Mutating an antibody Fv against a pyrin domain-containing protein

The target was a pyrin domain-containing protein from Percomorphaceae: MASVKEVLFATLEELLPEQLNTFQWYLTSDVLEGFDHIPRGRINGVSRTSTVDLLVDTYGYNGAITITVTVLLKMKLKLRAETLQKKYAEGKTNFF

The starting Fv, with its heavy chain (HC) and light chain (LC) each numbered sequentially, was: VH: QVQLVQSGAEVKKPGASVKVSCKGSGYDFKYYSMHWVRQAPGQRLEWIGEIRPRSGSTKYNQKFKGRVTLTVDISASTAYMELSSLRSEDTAVYYCARLEVVPFGARMIDIWGQGTLVTVSS VL: DVVMTQSPLSLPVTPGEPASISCRSSQSLEEYFGITFLNWYLQKPGQSPQLLIYGVSKRESGVPDRFSGSGSGTDFTLKISRVEAEDVGVYYCMQISQRPYTFGQGTKVEIK

This is the structural model for those sequences.
């Protein structure tokens, strides 16, 4: 259970403060059809752990991973996106 | 195993309201959006709307906006659909259905309730 | 709204023979990562719909390999290589790309 949030947190922990701000800004936008944005008032200025909680609360475990990879790719952080994909596949969080 | 079990059939008069329940089991209810779909006799399936349990966020097909309300009770693992101002054309089988996301790939409705027949007759 | 159009609407088949169902969308269904949110369902008589194929071509767990899906853009196909008696029912394509999510009219497959 905690491994999905831990993988997401580890990913956000590697972002510089400006990159975290940009990541959060993307979450306020419609970056992928069917995955509604997070209202700006709920994510503006929040911590990395709160960002992870919002991702999971908004999109569920699988959706949170999908959205995070999507935003990282939009930020041109391809290596970060690939690392997250690998960690998720290896850690395989399975609440099913 | 994953199941969605709906409340029983309803007979209503035009102008009334109906509230259909859908109890989920075998999975963590709060992490999956719940969708509602209906099927009138001889007609195609028609998406009504969705609710995300933890946020309470809803999206409705504009065809039903103003008449449909989706709610959840997370502690009971139960979703509800209330449809008001019923008309004869609302006679249909109403399904609840769970949406699943496959990471990096697809989303799909993977589990359906057994359906609830709502008959609206004068 | 994205309109989904199936053909044929009625498909009588002889057991053991192939079947093919077409589904066309009024606009492209392609999404991010090149994934297309087009799914296929079977509604057997008296039952709720069940998922067969997701993402155009991926079989749901437990679905026999005689079922296959293909297509891209606006044109999609479900094929049954050898129809069996338990395959009777109404087949629906569904787009889950844009709200409102929409279904085709259904194709009734029955034994003749």
């Amino acid at each position: 259970m905690a491994s999905v949030k831990e993988v997401l947190f580890a990913t956000l922990e590697e972002l510089l403060p400006e990159q975290l701000n940009t990541f959060q800004w993307y979450l306020t936008s419609d970056v992928l059809e069917g995955f509604d944005h997070i209202p700006r008032g709920r994510i503006n200025g929040v911590s990395r752990t709160s960002t992870v909680d919002l991702l999971v609360d908004t999109y569920g475990y699988n959706g949170a991973i999908t959205i995070t990879v999507t935003v990282l790719l939009k930020m041109k952080l391809k290596l970060r996106a690939e690392t997250l994909q690998k960690k998720y596949a290896e850690g395989k969080t399975n609440f099913f | 195993q994953v199941q969605l079990v709906q409340s029983g059939a309803e007979v209503k008069k035009p102008g009334a309201s109906v509230k259909v329940s859908c109890k989920g089991s075998g999975y963590d209810f709060k992490y999956y959006s719940m969708h509602w779909v209906r099927q009138a006799p001889g007609q195609r399936l028609e998406w009504i709307g969705e609710i995300r349990p933890r946020s309470g966020s809803t999206k409705y097909n504009q065809k039903f906006k103003g008449r449909v309300t989706l709610t959840v009770d997370i502690s009971a693992s139960t979703a509800y659909m209330e449809l008001s101002s019923l008309r004869s054309e609302d006679t249909a089988v109403y399904y609840c259905a769970r949406l699943e996301v496959v990471p990096f790939g697809a989303r799909m409705i993977d589990i359906w309730g057994q359906g609830t027949l709502v008959t609206v007759s004068s | 709204d994205v309109v989904m159009t199936q053909s044929p609407l009625s498909l009588p088949v002889t057991p053991g023979e192939p079947a093919s169902i077409s589904c066309r969308s009024s606009q492209s269904l392609e999404e991010y990562f090149g994934i297309t949110f087009l799914n296929w369902y079977l509604q057997k008589p008296g039952q709720s719909p069940q998922l067969l194929i997701y993402g155009v071509s991926k079989r749901e767990s437990g679905v026999p390999d005689r079922f296959s899906g293909s297509g891209s853009g606006t044109d999609f196909t479900l094929k049954i290589s050898r129809v069996e008696a338990e395959d009777v029912g109404v087949y629906y394509c569904m787009q889950i790309s844009q709200r409102p999510y929409t279904f085709g009219q259904g194709t009734k497959v029955e034994i003749k």

All structures and binding changes here were computed by prediction, and none was measured.

The first step combined R to S at HC position 107, in CDR-H3, with E to R at LC position 31 and Y to F at LC position 32, both in CDR-L1. The starting Fv could not be placed reliably on the target, so the old residues had no assignable partners. With these three mutations, the binder was predicted to grip the target worse. Its placement remained uncertain, leaving no structural explanation, and the starting sequence stayed as the working design.

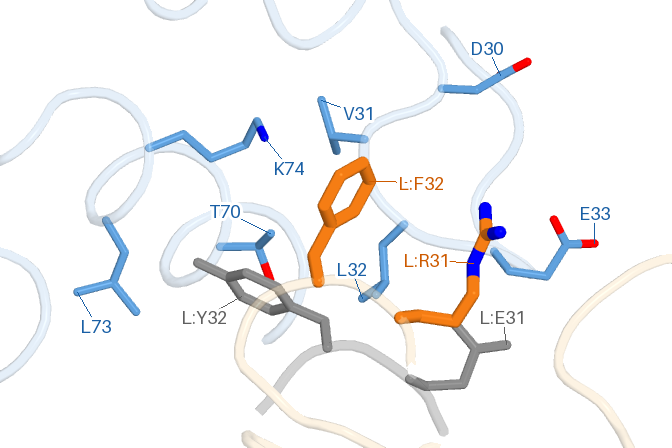
LC Y to F at position 32 and E to R at position 31, with old side chains in gray, new ones in orange and target residues, including E33, L73 and K74, in blue. In every panel, a dashed line is a polar contact in that particular model; the text goes by what most predictions agree on, which may be fewer bonds.

The second step changed V to S at HC position 101, in CDR-H3, where the valine's contacts were likewise unknown. Basically, the serine pushed predicted binding downward. There was still no dependable view of the complex to say why, and the valine was kept.

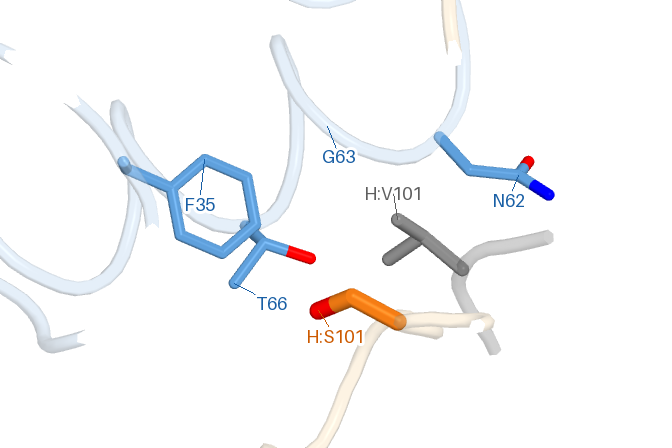
HC V to S at position 101, with target F35, N62, G63 and T66.

The third step changed S to K at HC position 57, a CDR-H2 site with no defined partner. Binding was computed for the lysine, which helped greatly, and this variant became the working design. The Fv now had a credible position on the target, with HC K57 just grazing target D36. A long, positive side chain reaching toward an acidic loop made chemical sense, although so light a contact hardly explained the whole gain.

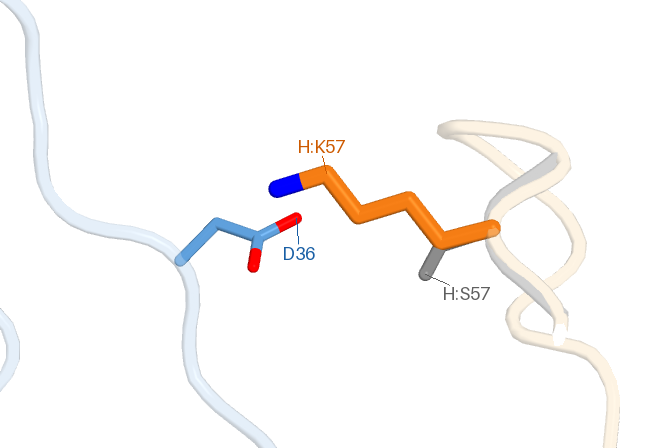
HC S to K at position 57 beside target D36, with the old binder superimposed on the new pose.

The fourth step paired V to L at HC position 102, in CDR-H3, with Y to E at LC position 32. The valine had only brushed target T66, and the tyrosine had only brushed target K74. In the prediction, the pair seemed to help binding, and both were carried forward. HC L102 stayed at the margin of T66, whereas LC E32 formed a salt bridge with K74. That charge pair was the likelier source of the gain, but neither mutation was tested alone.

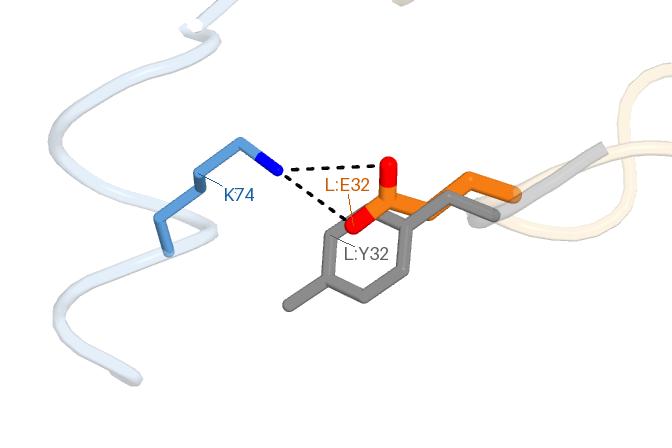
LC Y to E at position 32, with target K74.

The fifth step changed Y to H at HC position 31, in CDR-H1. The tyrosine had hydrogen-bonded to the backbone of target D57 and lain against D57, T58, Y59 and G60. Histidine was unfavorable for predicted binding and was dropped. It still rested on target Y59 and G60 but lost the hydrogen bond and the remaining packing, which suggested that the smaller ring could not span this stretch as well.

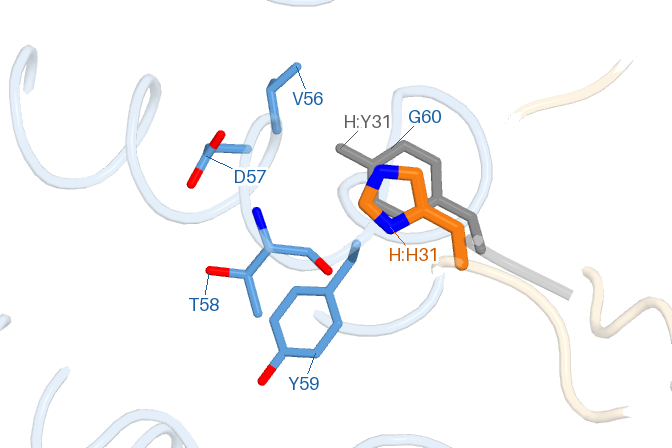
HC Y to H at position 31, with target V56 through G60.

The sixth step changed F to E at HC position 104, in CDR-H3, where the ring had sat against target V69, L73, E82 and Q85. With glutamate there, the binder was expected to hold the target less well, so the phenylalanine stayed. HC E104 made only a glancing contact with Q85. HC P103 traded target Q85 for I65, and HC Y31 lost its packing on target D57. In this arrangement, a carboxylate was probably a poor substitute for a ring lying beside two hydrophobic residues and an acid.

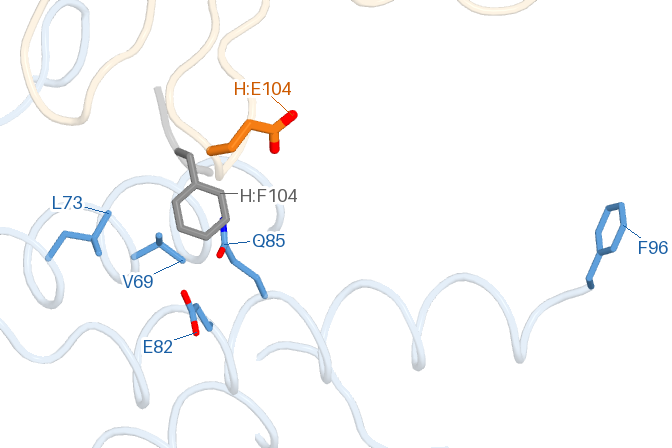
HC F to E at position 104, with target V69, L73, E82 and Q85.

The seventh step changed F to A at LC position 33, in CDR-L1, whose ring had leaned on target L73. The truncation pushed modelled binding downward and was not kept. Alanine found no lasting contact, and the neighboring salt bridge from LC E32 to target K74 also disappeared. The phenylalanine may therefore have done two jobs, covering a hydrophobic side chain and positioning the loop for the charge pair.

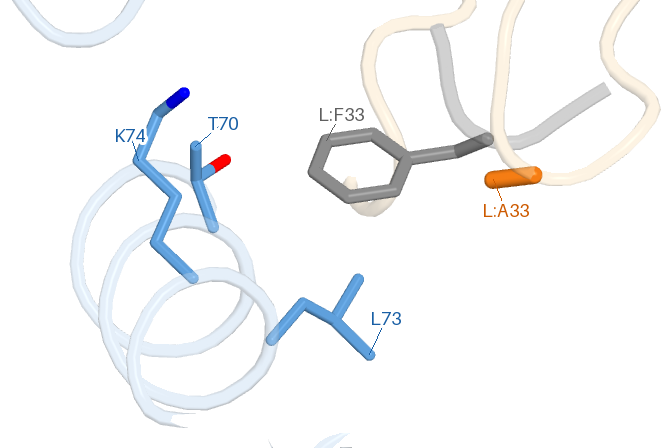
LC F to A at position 33, with target T70, L73 and K74.

The eighth step changed P to H at HC position 103, in CDR-H3. The proline had nestled against target T66, V69 and Q85. When the histidine was evaluated, it hurt predicted binding, and proline was retained. HC H103 lay against Q85 and Y88, away from T66 and V69. HC F104 lost target E82 and HC Y31 lost its packing on target D57, though HC R54 gained packing on target T58. The compact, rigid proline probably fitted the helical surface better and helped shape the loop.

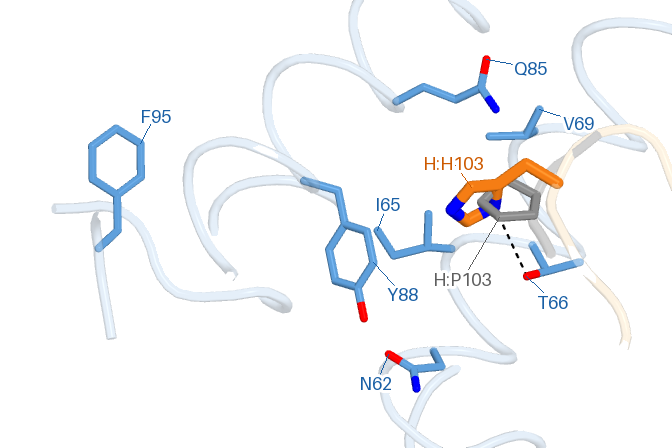
HC P to H at position 103, with target residues including T66, V69, Q85 and Y88.

The ninth step combined Y to H at HC position 31 with F to E at HC position 104, replacing both the ring along target D57 to G60 and the ring against target V69, L73, E82 and Q85. Together they seemed to hurt computed binding badly, and the working design was unchanged. HC H31 hydrogen-bonded to the backbone of T58 and G60 and packed along T58 to G60, while HC E104 scarcely reached Q85. HC P103 exchanged target Q85 for I65 and Y88. In CDR-H2, HC R52 lost its salt bridge to target E33, and HC R54 lost its bond to the T58 backbone and came near the similarly charged target R42. This wider disturbance plausibly explained why the pair cost more than either mutation alone.

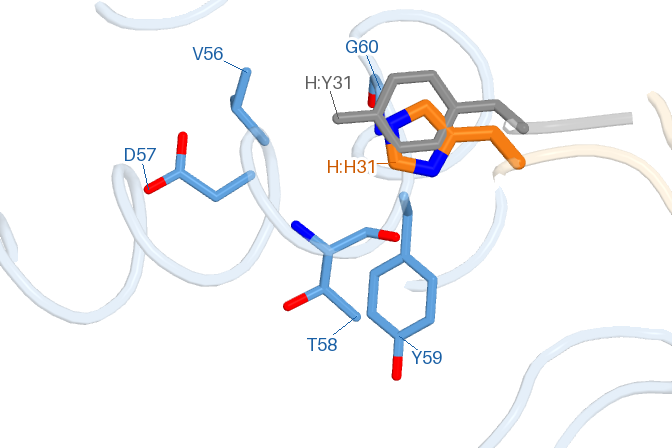
HC Y to H at position 31 in the double mutant, with target V56 through G60.

The tenth step changed R to Y at HC position 54, in CDR-H2. The arginine had hydrogen-bonded to the backbone of both target D57 and T58. Tyrosine was predicted to be strongly unfavorable and was rejected. It packed against both residues but bonded only to D57. Elsewhere, HC K57 gained packing on target D36 and HC F104 lost target E82. Arginine can donate several hydrogen bonds, and its charge suits the exposed carbonyls at the end of a helix, so the added packing was probably poor compensation.

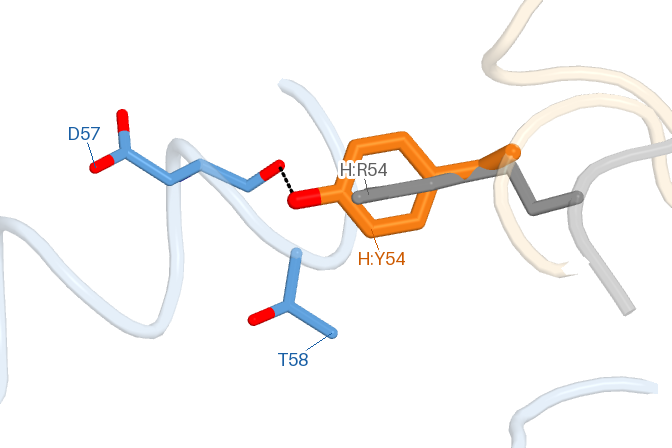
HC R to Y at position 54, with target D57 and T58.

The eleventh step paired Y to T at HC position 31 with K to N at HC position 57. The tyrosine had covered target D57 to G60, and the lysine by this stage formed a salt bridge with target D36. With both replaced, the binder was predicted to grip far worse, and neither mutation was kept. The Fv could no longer be placed with confidence. Removing an aromatic contact and a charge pair together presumably loosened it, but their shares could not be separated.

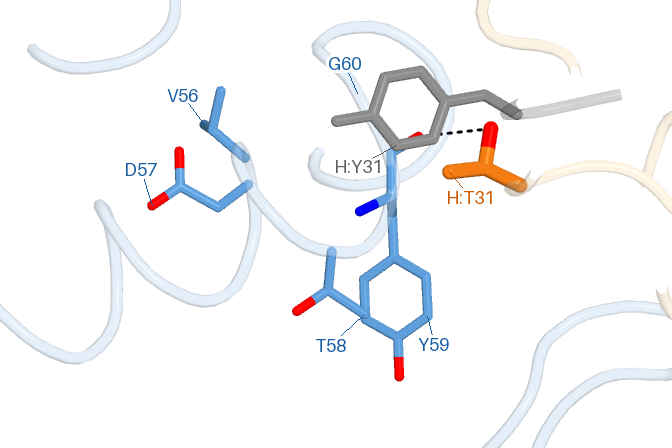
HC Y to T at position 31, with target V56 through G60.

The twelfth step changed only Y to Q at HC position 31, again replacing the ring that lay along target D57 to G60 and bonded to the D57 backbone. Basically, glutamine drove predicted binding sharply downward, and the tyrosine stayed. The placement became uncertain even with HC K57 present. Since histidine alone had cost less, a flat ring seemed to matter here beyond the ability to form hydrogen bonds.

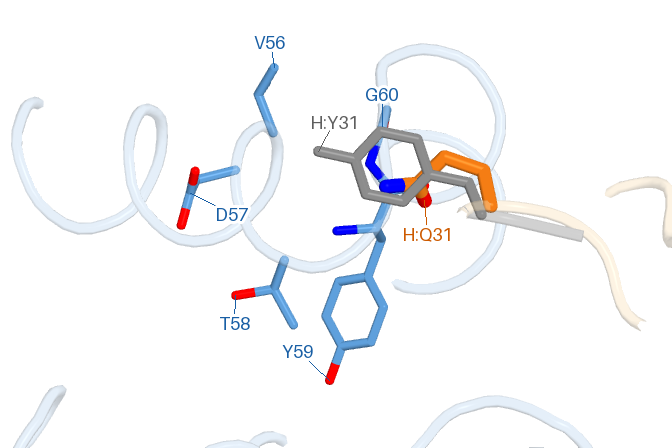
HC Y to Q at position 31, with the variant superimposed on the earlier design's pose beside target V56 through G60.

The thirteenth step combined G to L at HC position 105, in CDR-H3, with R to K at LC position 99, in CDR-L3. The glycine had just skimmed target L32, and the arginine had packed and formed a salt bridge with target E33. Binding was computed for the pair, which helped, and both entered the working design. LC K99 preserved the interactions with E33, while HC L105 lightly touched target T66, V69, T70 and L73. HC P103 left target V69 for I65 and gained a hydrogen bond from its backbone to target Q85, and HC K57 added packing on target D36. Against that, HC Y31 lost packing on target D57 and HC Y32 lost a hydrogen bond to target N62. Replacing a flexible glycine may have reseated CDR-H3, though the two mutations were not tested separately.

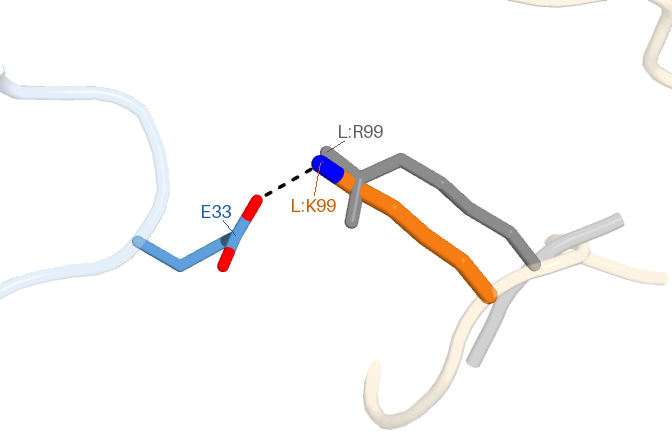
LC R to K at position 99, with target E33.

The fourteenth step made three mutations in CDR-H3: L to Y at HC position 99, E to F at HC position 100 and F to E at HC position 104. The leucine had lacked a consistent partner, the glutamate had grazed target N62, and the phenylalanine by now lay against target Q85, Y88 and A89. In the prediction, the trio seemed to help binding, and all three were adopted. HC Y99 hydrogen-bonded to the backbone of target E33 and packed against E33 and G34, while HC F100 settled on N62. HC V101 gained packing on target L32 and a hydrogen bond from its backbone to N62, although LC K99 lost its packing on E33. HC E104 again hardly touched Q85. The two new rings probably outweighed any cost at position 104, and that cost may have shrunk once the phenylalanine had moved away from target V69 and L73. Nothing showed that the glutamate itself helped.

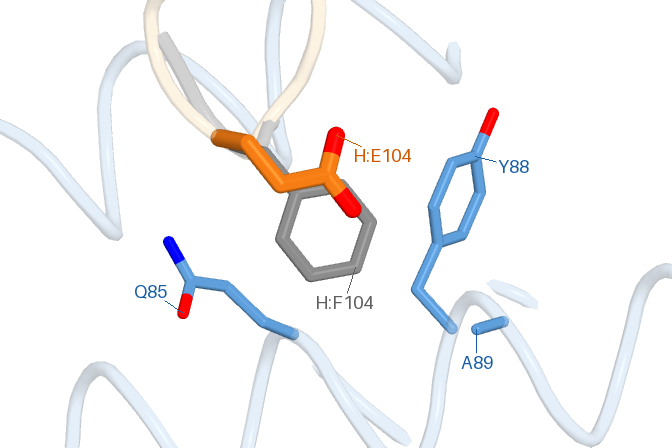
HC F to E at position 104, with target Q85, Y88 and A89.

The fifteenth step returned to Y to H at HC position 31, where the tyrosine bonded to the target D57 backbone and covered D57 to G60. This time histidine was about neutral for predicted binding, and the working design kept its tyrosine. HC H31 packed against target Y59 and G60 and hydrogen-bonded to the T58 backbone, while HC R54 lost its own bond to T58. The added CDR-H3 contacts may have made the complex less dependent on the tyrosine than in the fifth step.

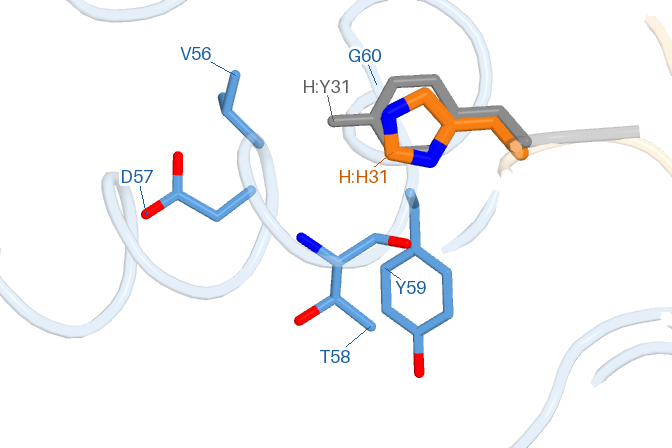
HC Y to H at position 31 in the later design, with target V56 through G60.

The best design overall came from the fourteenth step. It carried HC K57, Y99, F100, L102, E104 and L105 with LC E32 and K99, had a confidently modelled interface, and was predicted to bind far better than the start.

Its sequence was: VH: QVQLVQSGAEVKKPGASVKVSCKGSGYDFKYYSMHWVRQAPGQRLEWIGEIRPRSGKTKYNQKFKGRVTLTVDISASTAYMELSSLRSEDTAVYYCARYFVLPELARMIDIWGQGTLVTVSS VL: DVVMTQSPLSLPVTPGEPASISCRSSQSLEEEFGITFLNWYLQKPGQSPQLLIYGVSKRESGVPDRFSGSGSGTDFTLKISRVEAEDVGVYYCMQISQKPYTFGQGTKVEIK

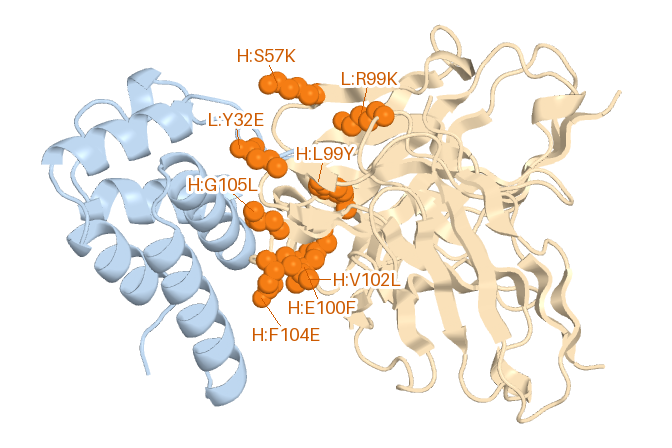
The whole final complex, with the target in pale blue, the binder in pale orange and side chains that differ from the start as orange spheres.

Taken together, the predictions favored positive side chains around the target's acidic loop, with HC R52 bridging to E33 and D36, HC K57 to D36 and LC K99 to E33. HC S55 and Y99 added hydrogen bonds to that loop and HC R107 added packing, while HC E50 remained a possible source of repulsion near target E33. Along target D57 to G60, they favored arginine at HC position 54 for the backbone and a ring at HC position 31, preferably tyrosine, with histidine tolerated only after CDR-H3 had been remodelled.

On the target's helical face, the favored design used mostly hydrophobic CDR-H3 residues, with HC F100 on N62, HC V101 between T66 and the loop residues L32 and F35, and HC P103 on I65 and Y88. Target L73 and K74 were best met by a ring and an acid side by side, LC F33 and E32. The predictions argued against tyrosine at HC position 54, giving up the ring at HC position 31 or LC position 33, serine at HC position 101 and histidine at HC position 103. Glutamate at HC position 104 was disfavored alone and was accepted only alongside the other CDR-H3 mutations.